A binder that meets a helical surface has to cover nonpolar side chains while finding partners for the polar and charged groups it shields from water. That is the problem posed by our target, a winged helix-turn-helix domain-containing protein from Gilvibacter, and the binder is a nanobody.

Target sequence: MSLEIKSRIWIEKDGQTLLGHGRVQLLAAIEATGSLSAAAKSISLSYKKAWRLLDEMNTTAATPLVVTSVGGKDGGGAQLTEAGTQIVASFNHIRSECDKLLDQLSKQLPPA

Starting nanobody: EVQLVESGGGLVQAGGSLRLSCVASGIIFSDDVLAWYRQPPGNERDWVATIINGNTGYADSVKGRFTVSRDNAKNTLYLQMNSLEPEDTATYYCWDFFRRIWGQGTLVTVSS

Computed backbone of the complex, before any changes:
């Protein structure tokens, strides 16, 4: 297939960006690794940028999406809250459904 | 629709090497985050390595011994495992962060 429709979706709360592709990947990486440092490394973000995105999401959300804890040997940990887990799952489901529709619509594009 | 299929597992002596492959079918975006996890017998699934756009991250237990790489033209994720130890015995899984799907797994057994 030579033509493909691409999209970028994000969620806003009160006019501020809450989640987008990159922030959801950070949340998914935290879910998979249990650590903000490991999560940042696993998706090629600096620790400072990861911390800033986490802080912005937690400030914008009605309840925190991530909690940090004083960890043992590995330093502090990070976990998604119930709200964080649910919003990641919802966003990824919505993105998947959008991608499927756009894939089908791409086949309807006239030849370019 | 996207499916992940792992292969390359088997029985290997301690100190040996194996290369695992994970082939993705269907539509995979080049900026999707892909990872390897492993589940040792009777234990939970542990993160091993992640790659996005050529950037890599590794769990401390495998750093320096394992190398993750990706061939986007073939929709294939690789895990080169060197200097294998009995503790590396596990079922190895491929994970797609975007779609939140796992492969079926490939068993690696490292004998002493």
């Amino acid at each position: 297939m030579s033509l493909e429709i691409k999209s970028r979706i994000w969620i806003e709360k009160d006019g501020q960006t809450l989640l987008g592709h990159g922030r959801v990947q950070l949340l998914a990486a935290i879910e998979a690794t249990g650590s903000l440092s490991a999560a940042a490394k696993s998706i090629s973000l600096s620790y400072k940028k990861a911390w800033r995105l986490l802080d912005e999401m937690n400030t914008t959300a009605a309840t925190p999406l991530v909690v940090t804890s004083v960890g043992g040997k590995d330093g502090g940990g990070a976990q998604l809250t119930e709200a964080g887990t649910q919003i990641v799952a919802s966003f990824n489901h919505i993105r998947s459904e959008c991608d499927k529709l756009l894939d089908q619509l791409s086949k309807q594009l006239p030849p370019a | 629709e996207v499916q992940l299929v792992e292969s390359g597992g088997g029985l290997v002596q301690a100190g040996g090497s194996l290369r695992l492959s994970c082939v993705a079918s269907g539509i995979i975006f080049s900026d999707d985050v892909l990872a390897w996890y492993r589940q040792p017998p009777g234990n939970e699934r542990d993160w091993v390595a992640t790659i996005i756009n050529g950037n890599t991250g590794y769990a401390d237990s495998v750093k320096g011994r394992f190398t993750v790489s990706r061939d986007n033209a073939k929709n294939t994720l690789y895990l080169q495992m060197n200097s294998l130890e009995p503790e590396d015995t596990a079922t190895y899984y491929c994970w797609d962060f975007f779609r939140r799907i796992w492969g079926q797994g490939t068993l690696v057994t490292v004998s002493s």

Every structure and outcome here is computed, so the verdicts reflect predictions about the interface and not measurements of affinity. Residues are numbered sequentially along each chain, without an antibody scheme, and all changes are made in the nanobody.

The starting sequence is our first working design. It has no reliable docking position, so its residues have no contacts we can assign. The first mutant changes arginine 100 to aspartate in CDR3, reversing a charge. This is predicted to be deleterious, and the binding geometry stays uncertain.

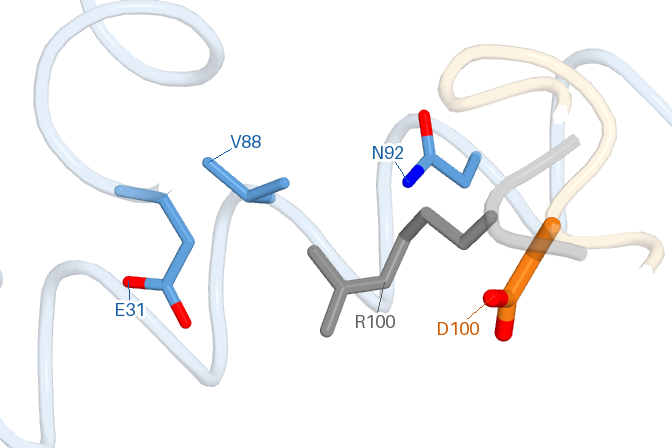
Arginine 100 to aspartate near target Glu31, Val88 and Asn92, with the old side chain gray, the new one orange and target residues blue. Each close-up shows one of several predicted models, with close polar atoms joined by dashes; only those that persist from model to model count as bonds in the text.

Changing phenylalanine 98 to leucine, also in CDR3, trades an aromatic ring for a branched hydrocarbon. The predicted effect is neutral. Neither version docks convincingly, so we keep phenylalanine.

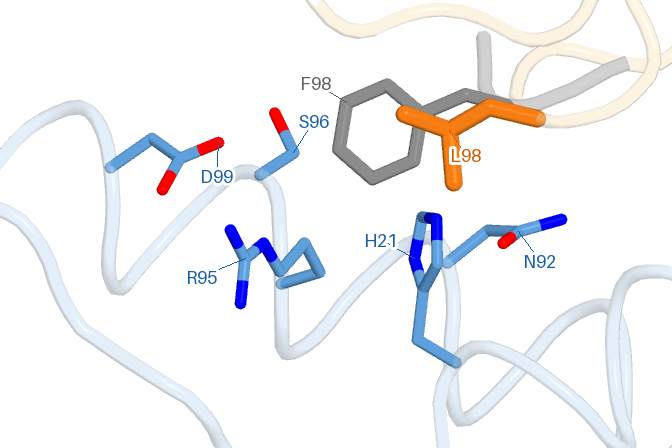
Phenylalanine 98 to leucine, with target His21, Asn92 and Arg95.

The next mutant pairs aspartate 31 to glutamate, in CDR1, with phenylalanine 98 to serine. Lengthening the acid while removing the ring is predicted to be deleterious, and there are no dependable contacts to say why.

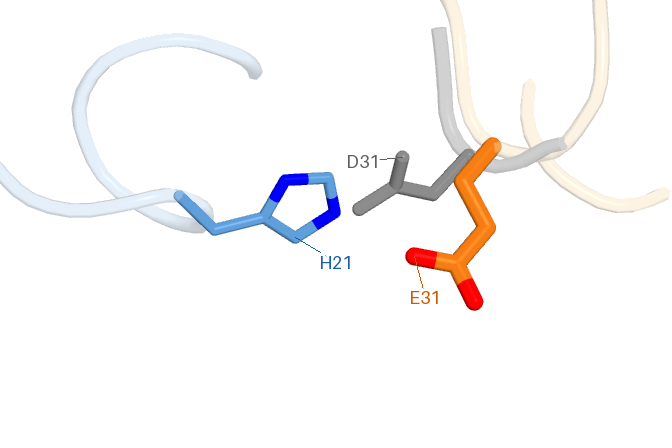
Aspartate 31 to glutamate near target His21, with the old binder superposed on the new pose.

Asparagine 55 to proline, in CDR2, comes with arginine 100 to glycine. The prediction is deleterious. Proline restricts a backbone and glycine loosens it, but without a settled complex we cannot blame either.

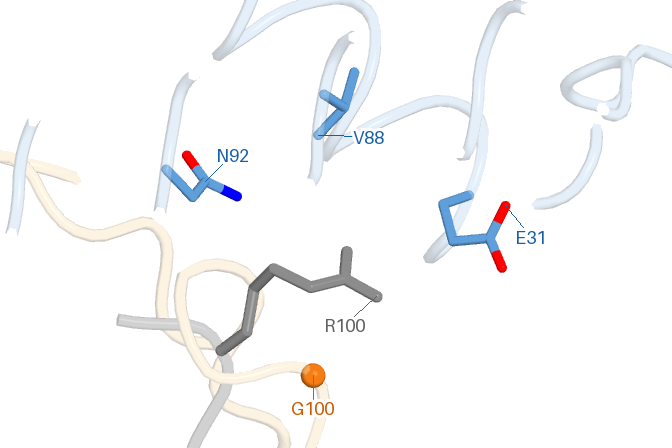
Arginine 100 to glycine, with target Glu31, Val88 and Asn92.

Glycine 57 to arginine puts a long, positive side chain in CDR2 where there was none. It is predicted to be deleterious, and the nanobody remains unplaced.

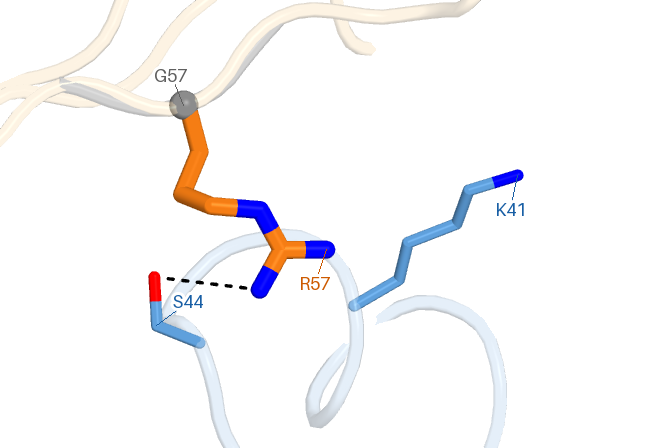
Glycine 57 to arginine near target Lys41 and Ser44, with the old binder superposed on the new pose.

In CDR3, phenylalanine 97 to arginine and arginine 100 to tyrosine together exchange the places of a ring and a charge. The pair is predicted to be deleterious, again with no trustworthy contacts to interpret.

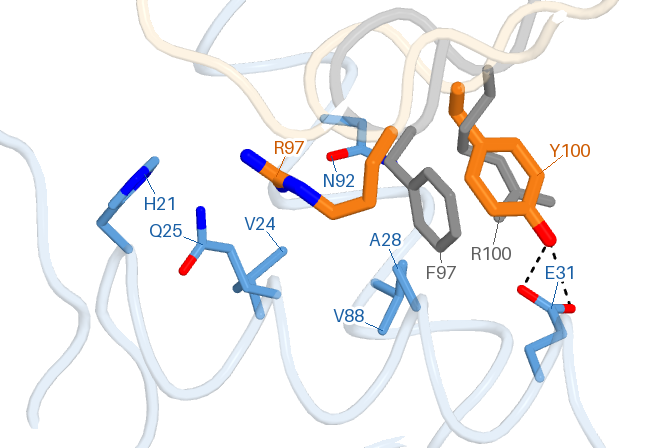
Phenylalanine 97 to arginine and arginine 100 to tyrosine, with target Gln25, Ala28, Glu31 and Val88.

Now take glycine 57 to asparagine, still in the undocked starting design. This is predicted to be strongly beneficial. A defined complex appears, in which Asn57 hydrogen bonds to the target's Lys41 backbone and to its Ser44. A short, neutral amide probably suits this helix end, since glycine has no side chain to bond with and arginine may be too long or repelled by the lysine. This mutant becomes the working design.

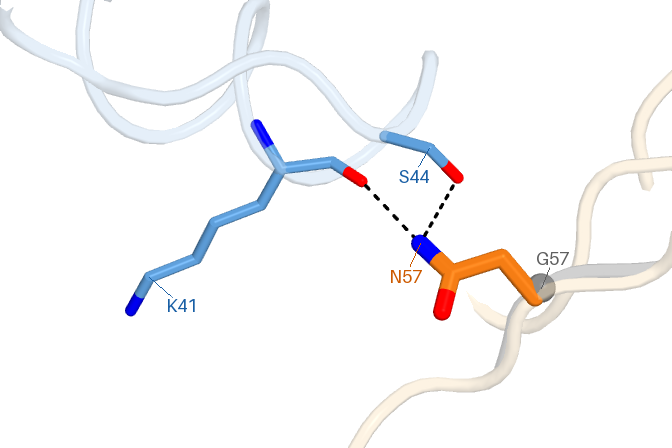
Glycine 57 to asparagine near target Lys41 and Ser44, with the old binder superposed on the new pose.

Next comes phenylalanine 98 to aspartate. In the working design, Phe98 rests against target Asn92 and Arg95 and makes a backbone hydrogen bond to Asn92. The change is predicted to be strongly deleterious, and the defined complex is lost. An acid might pair with the target's arginine, but apparently cannot replace the ring's packing.

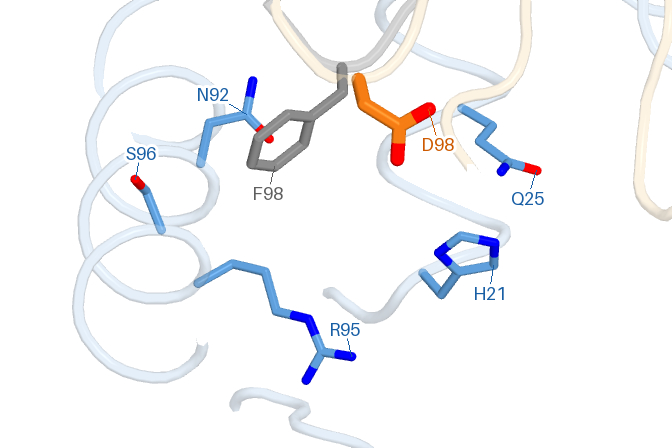
Phenylalanine 98 to aspartate, with target Asn92, Arg95 and Ser96.

Consider valine 33 to arginine, in CDR1, with phenylalanine 97 to tyrosine. Val33 lies against target Gln25, and Phe97 covers target Ala28, Ala29 and Ile43. Together the changes are predicted to be beneficial. Arg33 hydrogen bonds to Gln25 and packs against Ile43, which the binder's Ile52 leaves. Tyr97 keeps the ring's contacts and adds a hydrogen bond to target Ser42. Either new bond could explain the gain, and both changes enter the working design.

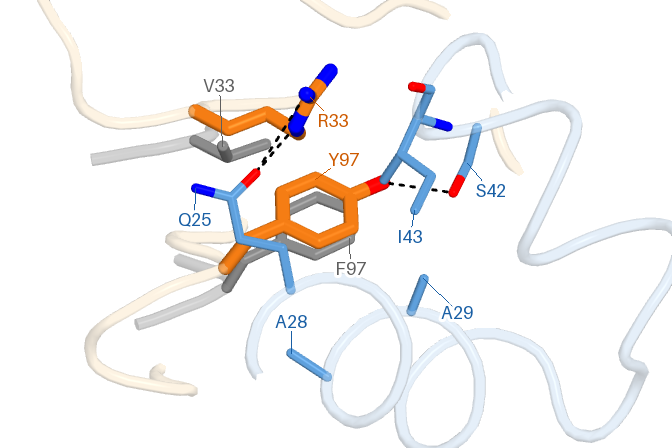
Phenylalanine 97 to tyrosine and valine 33 to arginine, with target Gln25, Ala28, Ala29, Ser42 and Ile43.

Two CDR1 changes follow, phenylalanine 29 to tyrosine and aspartate 32 to glutamine. Phe29 only grazes target Lys6, Asp99 and Asp103, while Asp32 forms a salt bridge with target Arg95. A strongly deleterious effect is predicted. Tyr29 just brushes Asp99, Gln32 finds no lasting partner, and the binder's Ile52 replaces Arg33 against target Ile43. The lost salt bridge is a plausible cause, though it is not tested alone.

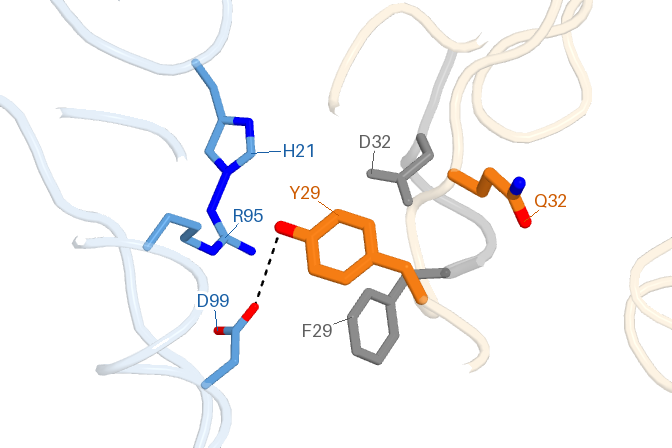
Phenylalanine 29 to tyrosine and aspartate 32 to glutamine near target His21, Arg95 and Asp99, with the old binder superposed on the new pose.

Phenylalanine 98 to glutamine replaces the ring lying on target Asn92 and Arg95 with a flexible amide. It is predicted to be strongly deleterious, leaving no reliable placement. In this sequence, the complex seems to depend on the ring's packing.

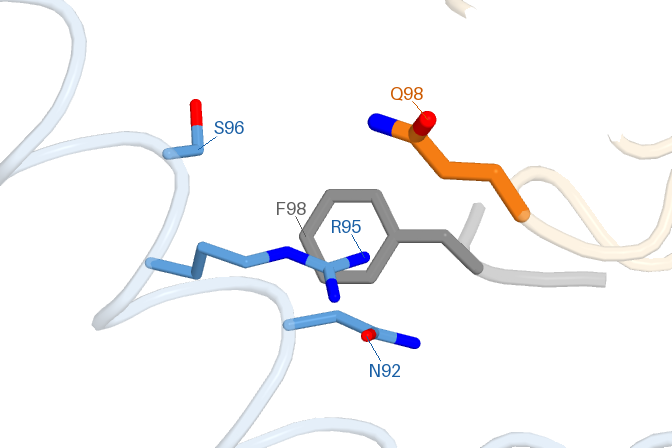
Phenylalanine 98 to glutamine, with target Asn92, Arg95 and Ser96.

Phenylalanine 98 to histidine offers those same target residues a smaller, more polar ring. This too is predicted to be strongly deleterious, and docking becomes uncertain. Aromaticity alone appears insufficient.

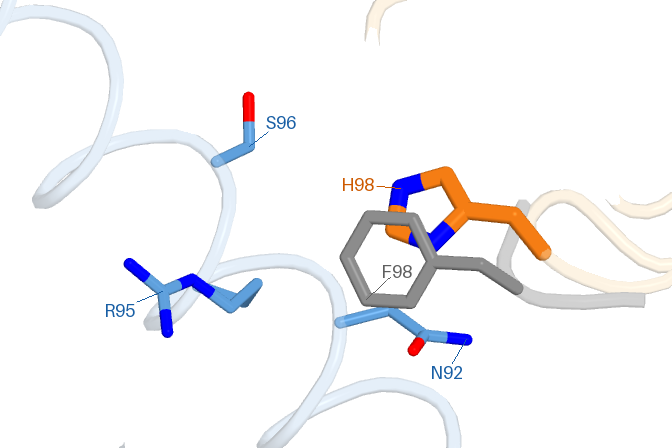
Phenylalanine 98 to histidine, with target Asn92, Arg95 and Ser96.

Threonine 50 to isoleucine, in CDR2, is combined with tyrosine 97 to threonine. Thr50 hydrogen bonds to the backbone of target Ser42, while Tyr97 bonds to that serine and covers target Ala28, Ala29 and Ile43. The mutant is predicted to be strongly deleterious and has no settled position. Isoleucine lacks a hydroxyl and threonine is much smaller than tyrosine, so both holds on this patch probably suffer.

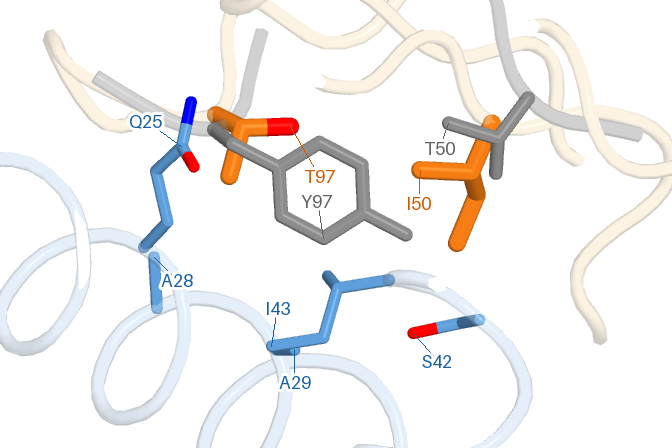
Tyrosine 97 to threonine and threonine 50 to isoleucine, with target Ala28, Ala29, Ser42 and Ile43.

One mutant combines aspartate 31 to isoleucine, aspartate 32 to glutamine, arginine 33 to isoleucine and arginine 100 to lysine. Asp31 skims target His21, Asp32 pairs with target Arg95, and Arg33 contacts target Gln25 and Ile43. Arg100 lies across target Ala28 and Val88 and forms a salt bridge with target Glu31. The prediction is strongly deleterious, with no dependable complex. Several polar interactions are disturbed at once, so no single cause emerges.

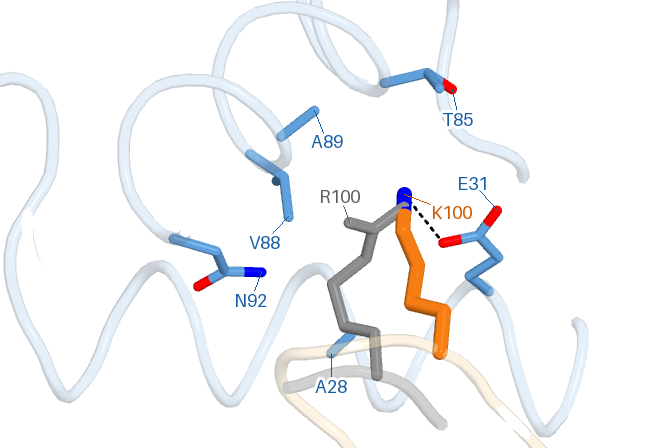
Arginine 100 to lysine, with target Ala28, Glu31 and Val88.

Another combines arginine 33 to isoleucine, glycine 54 to aspartate, phenylalanine 98 to glutamine and arginine 100 to valine. Gly54, in CDR2, has no steady partner. On the target, Arg33 meets Gln25 and Ile43, Phe98 meets Asn92 and Arg95, and Arg100 meets Ala28, Glu31 and Val88. This set is predicted to be beneficial, and all four changes join the working design.

Ile33 packs against target Gln25 and Ile43, Val100 retains target Ala28 and Val88, and Asp54 stays free. Gln98 lies against target His21 and hydrogen bonds to it and to Gln25. The binder's Thr50, Ile52 and Tyr97 gain packing on target Ser42, Ile43 and Gln25, respectively. Both salt bridges, to target Glu31 and Arg95, disappear, perhaps offset by the closer fit. Since Gln98 alone was deleterious, its value evidently depends on the accompanying changes.

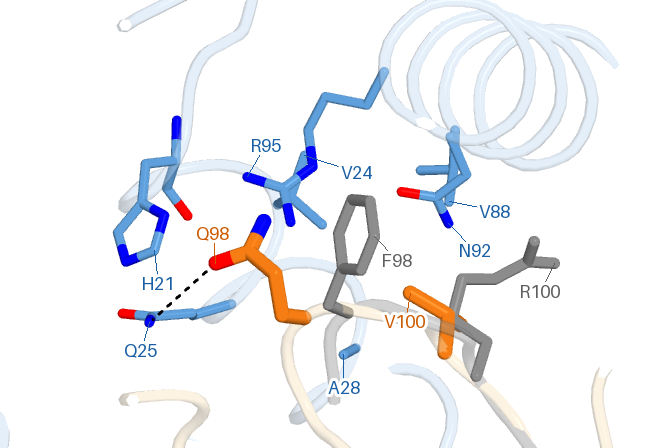
Phenylalanine 98 to glutamine and arginine 100 to valine, with target His21, Gln25, Ala28 and Val88.

Asparagine 57 to alanine is now paired with glutamine 98 to phenylalanine. Asn57 bonds to the target's Lys41 backbone, and Gln98 to its His21 and Gln25. The pair is predicted to be strongly deleterious. Ala57 only brushes target Ser44. Phe98 packs against target His21, Val24, Phe91 and Arg95 and bonds through its backbone to Asn92, and the binder's Asp32 regains its salt bridge. These gains apparently cannot repay the hydrogen bonds lost with the two amides.

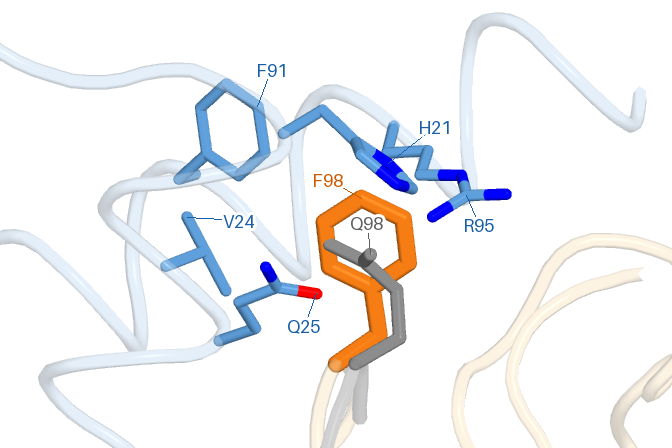
Glutamine 98 to phenylalanine, with target His21, Val24, Gln25, Phe91 and Arg95.

Take isoleucine 33 to glycine, isoleucine 52 to valine, tyrosine 97 to histidine and valine 100 to phenylalanine. Ile33, Ile52 and Tyr97 all touch target Ile43 as part of their packing, and Val100 sits on target Ala28 and Val88. The combination is predicted to be strongly deleterious. Gly33 and Val52 scarcely reach target Gln25, and His97 keeps only Ala28. Phe100 adds target Leu27 and Glu31, and the binder's Asp32 picks up target His21 and Gln25. However, Gln98 loses its hydrogen bonds, and the binder's Arg99 loses its backbone bond to target Asn92. Uncovering Ile43 probably contributes to the decline.

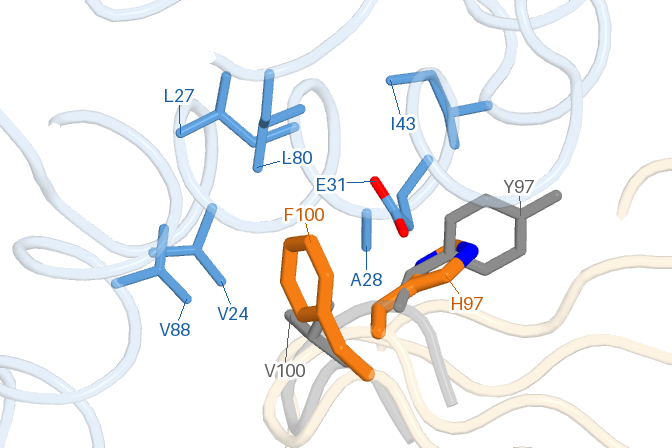
Tyrosine 97 to histidine and valine 100 to phenylalanine, with target Leu27, Ala28, Glu31, Ile43 and Val88.

The best design overall therefore carries Ile33, Asp54, Asn57, Tyr97, Gln98 and Val100. It is predicted to be far better than the start, although its modelled interface is only moderately confident.

Final nanobody: EVQLVESGGGLVQAGGSLRLSCVASGIIFSDDILAWYRQPPGNERDWVATIINDNTNYADSVKGRFTVSRDNAKNTLYLQMNSLEPEDTATYYCWDYQRVIWGQGTLVTVSS

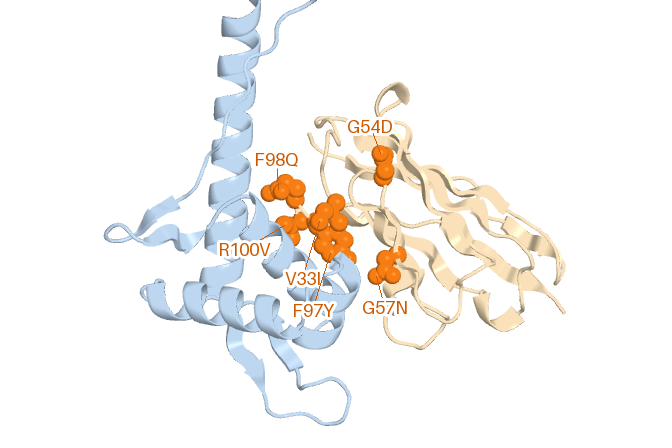
The whole final complex, with the target pale blue, the binder pale orange and side chains that differ from the start as orange spheres.

For this target, the predictions favor a short amide at binder position 57, bonded to the target's Lys41 backbone. This is the one gain traced to a single change. They also favor hydroxyls at binder positions 50 and 97 for target Ser42, and nonpolar bulk at 33, 52 and 97 around target Ile43. The binder's Trp95, Tyr97 and Val100 cover target Ala28, while framework Tyr37, Trp47 and Trp102 extend the packing to target Ala32, Thr33, Lys41 and Ser42.

Binder position 98 depends on context, with phenylalanine favored alongside Arg33 and Arg100, and glutamine reaching target His21 and Gln25 in the final combination. The predictions argue against shrinking the side chains around target Ile43, giving up Asn57, or making position 98 polar on its own. They do not require salt bridges, and added contacts in one place need not make up for hydrogen bonds lost in another.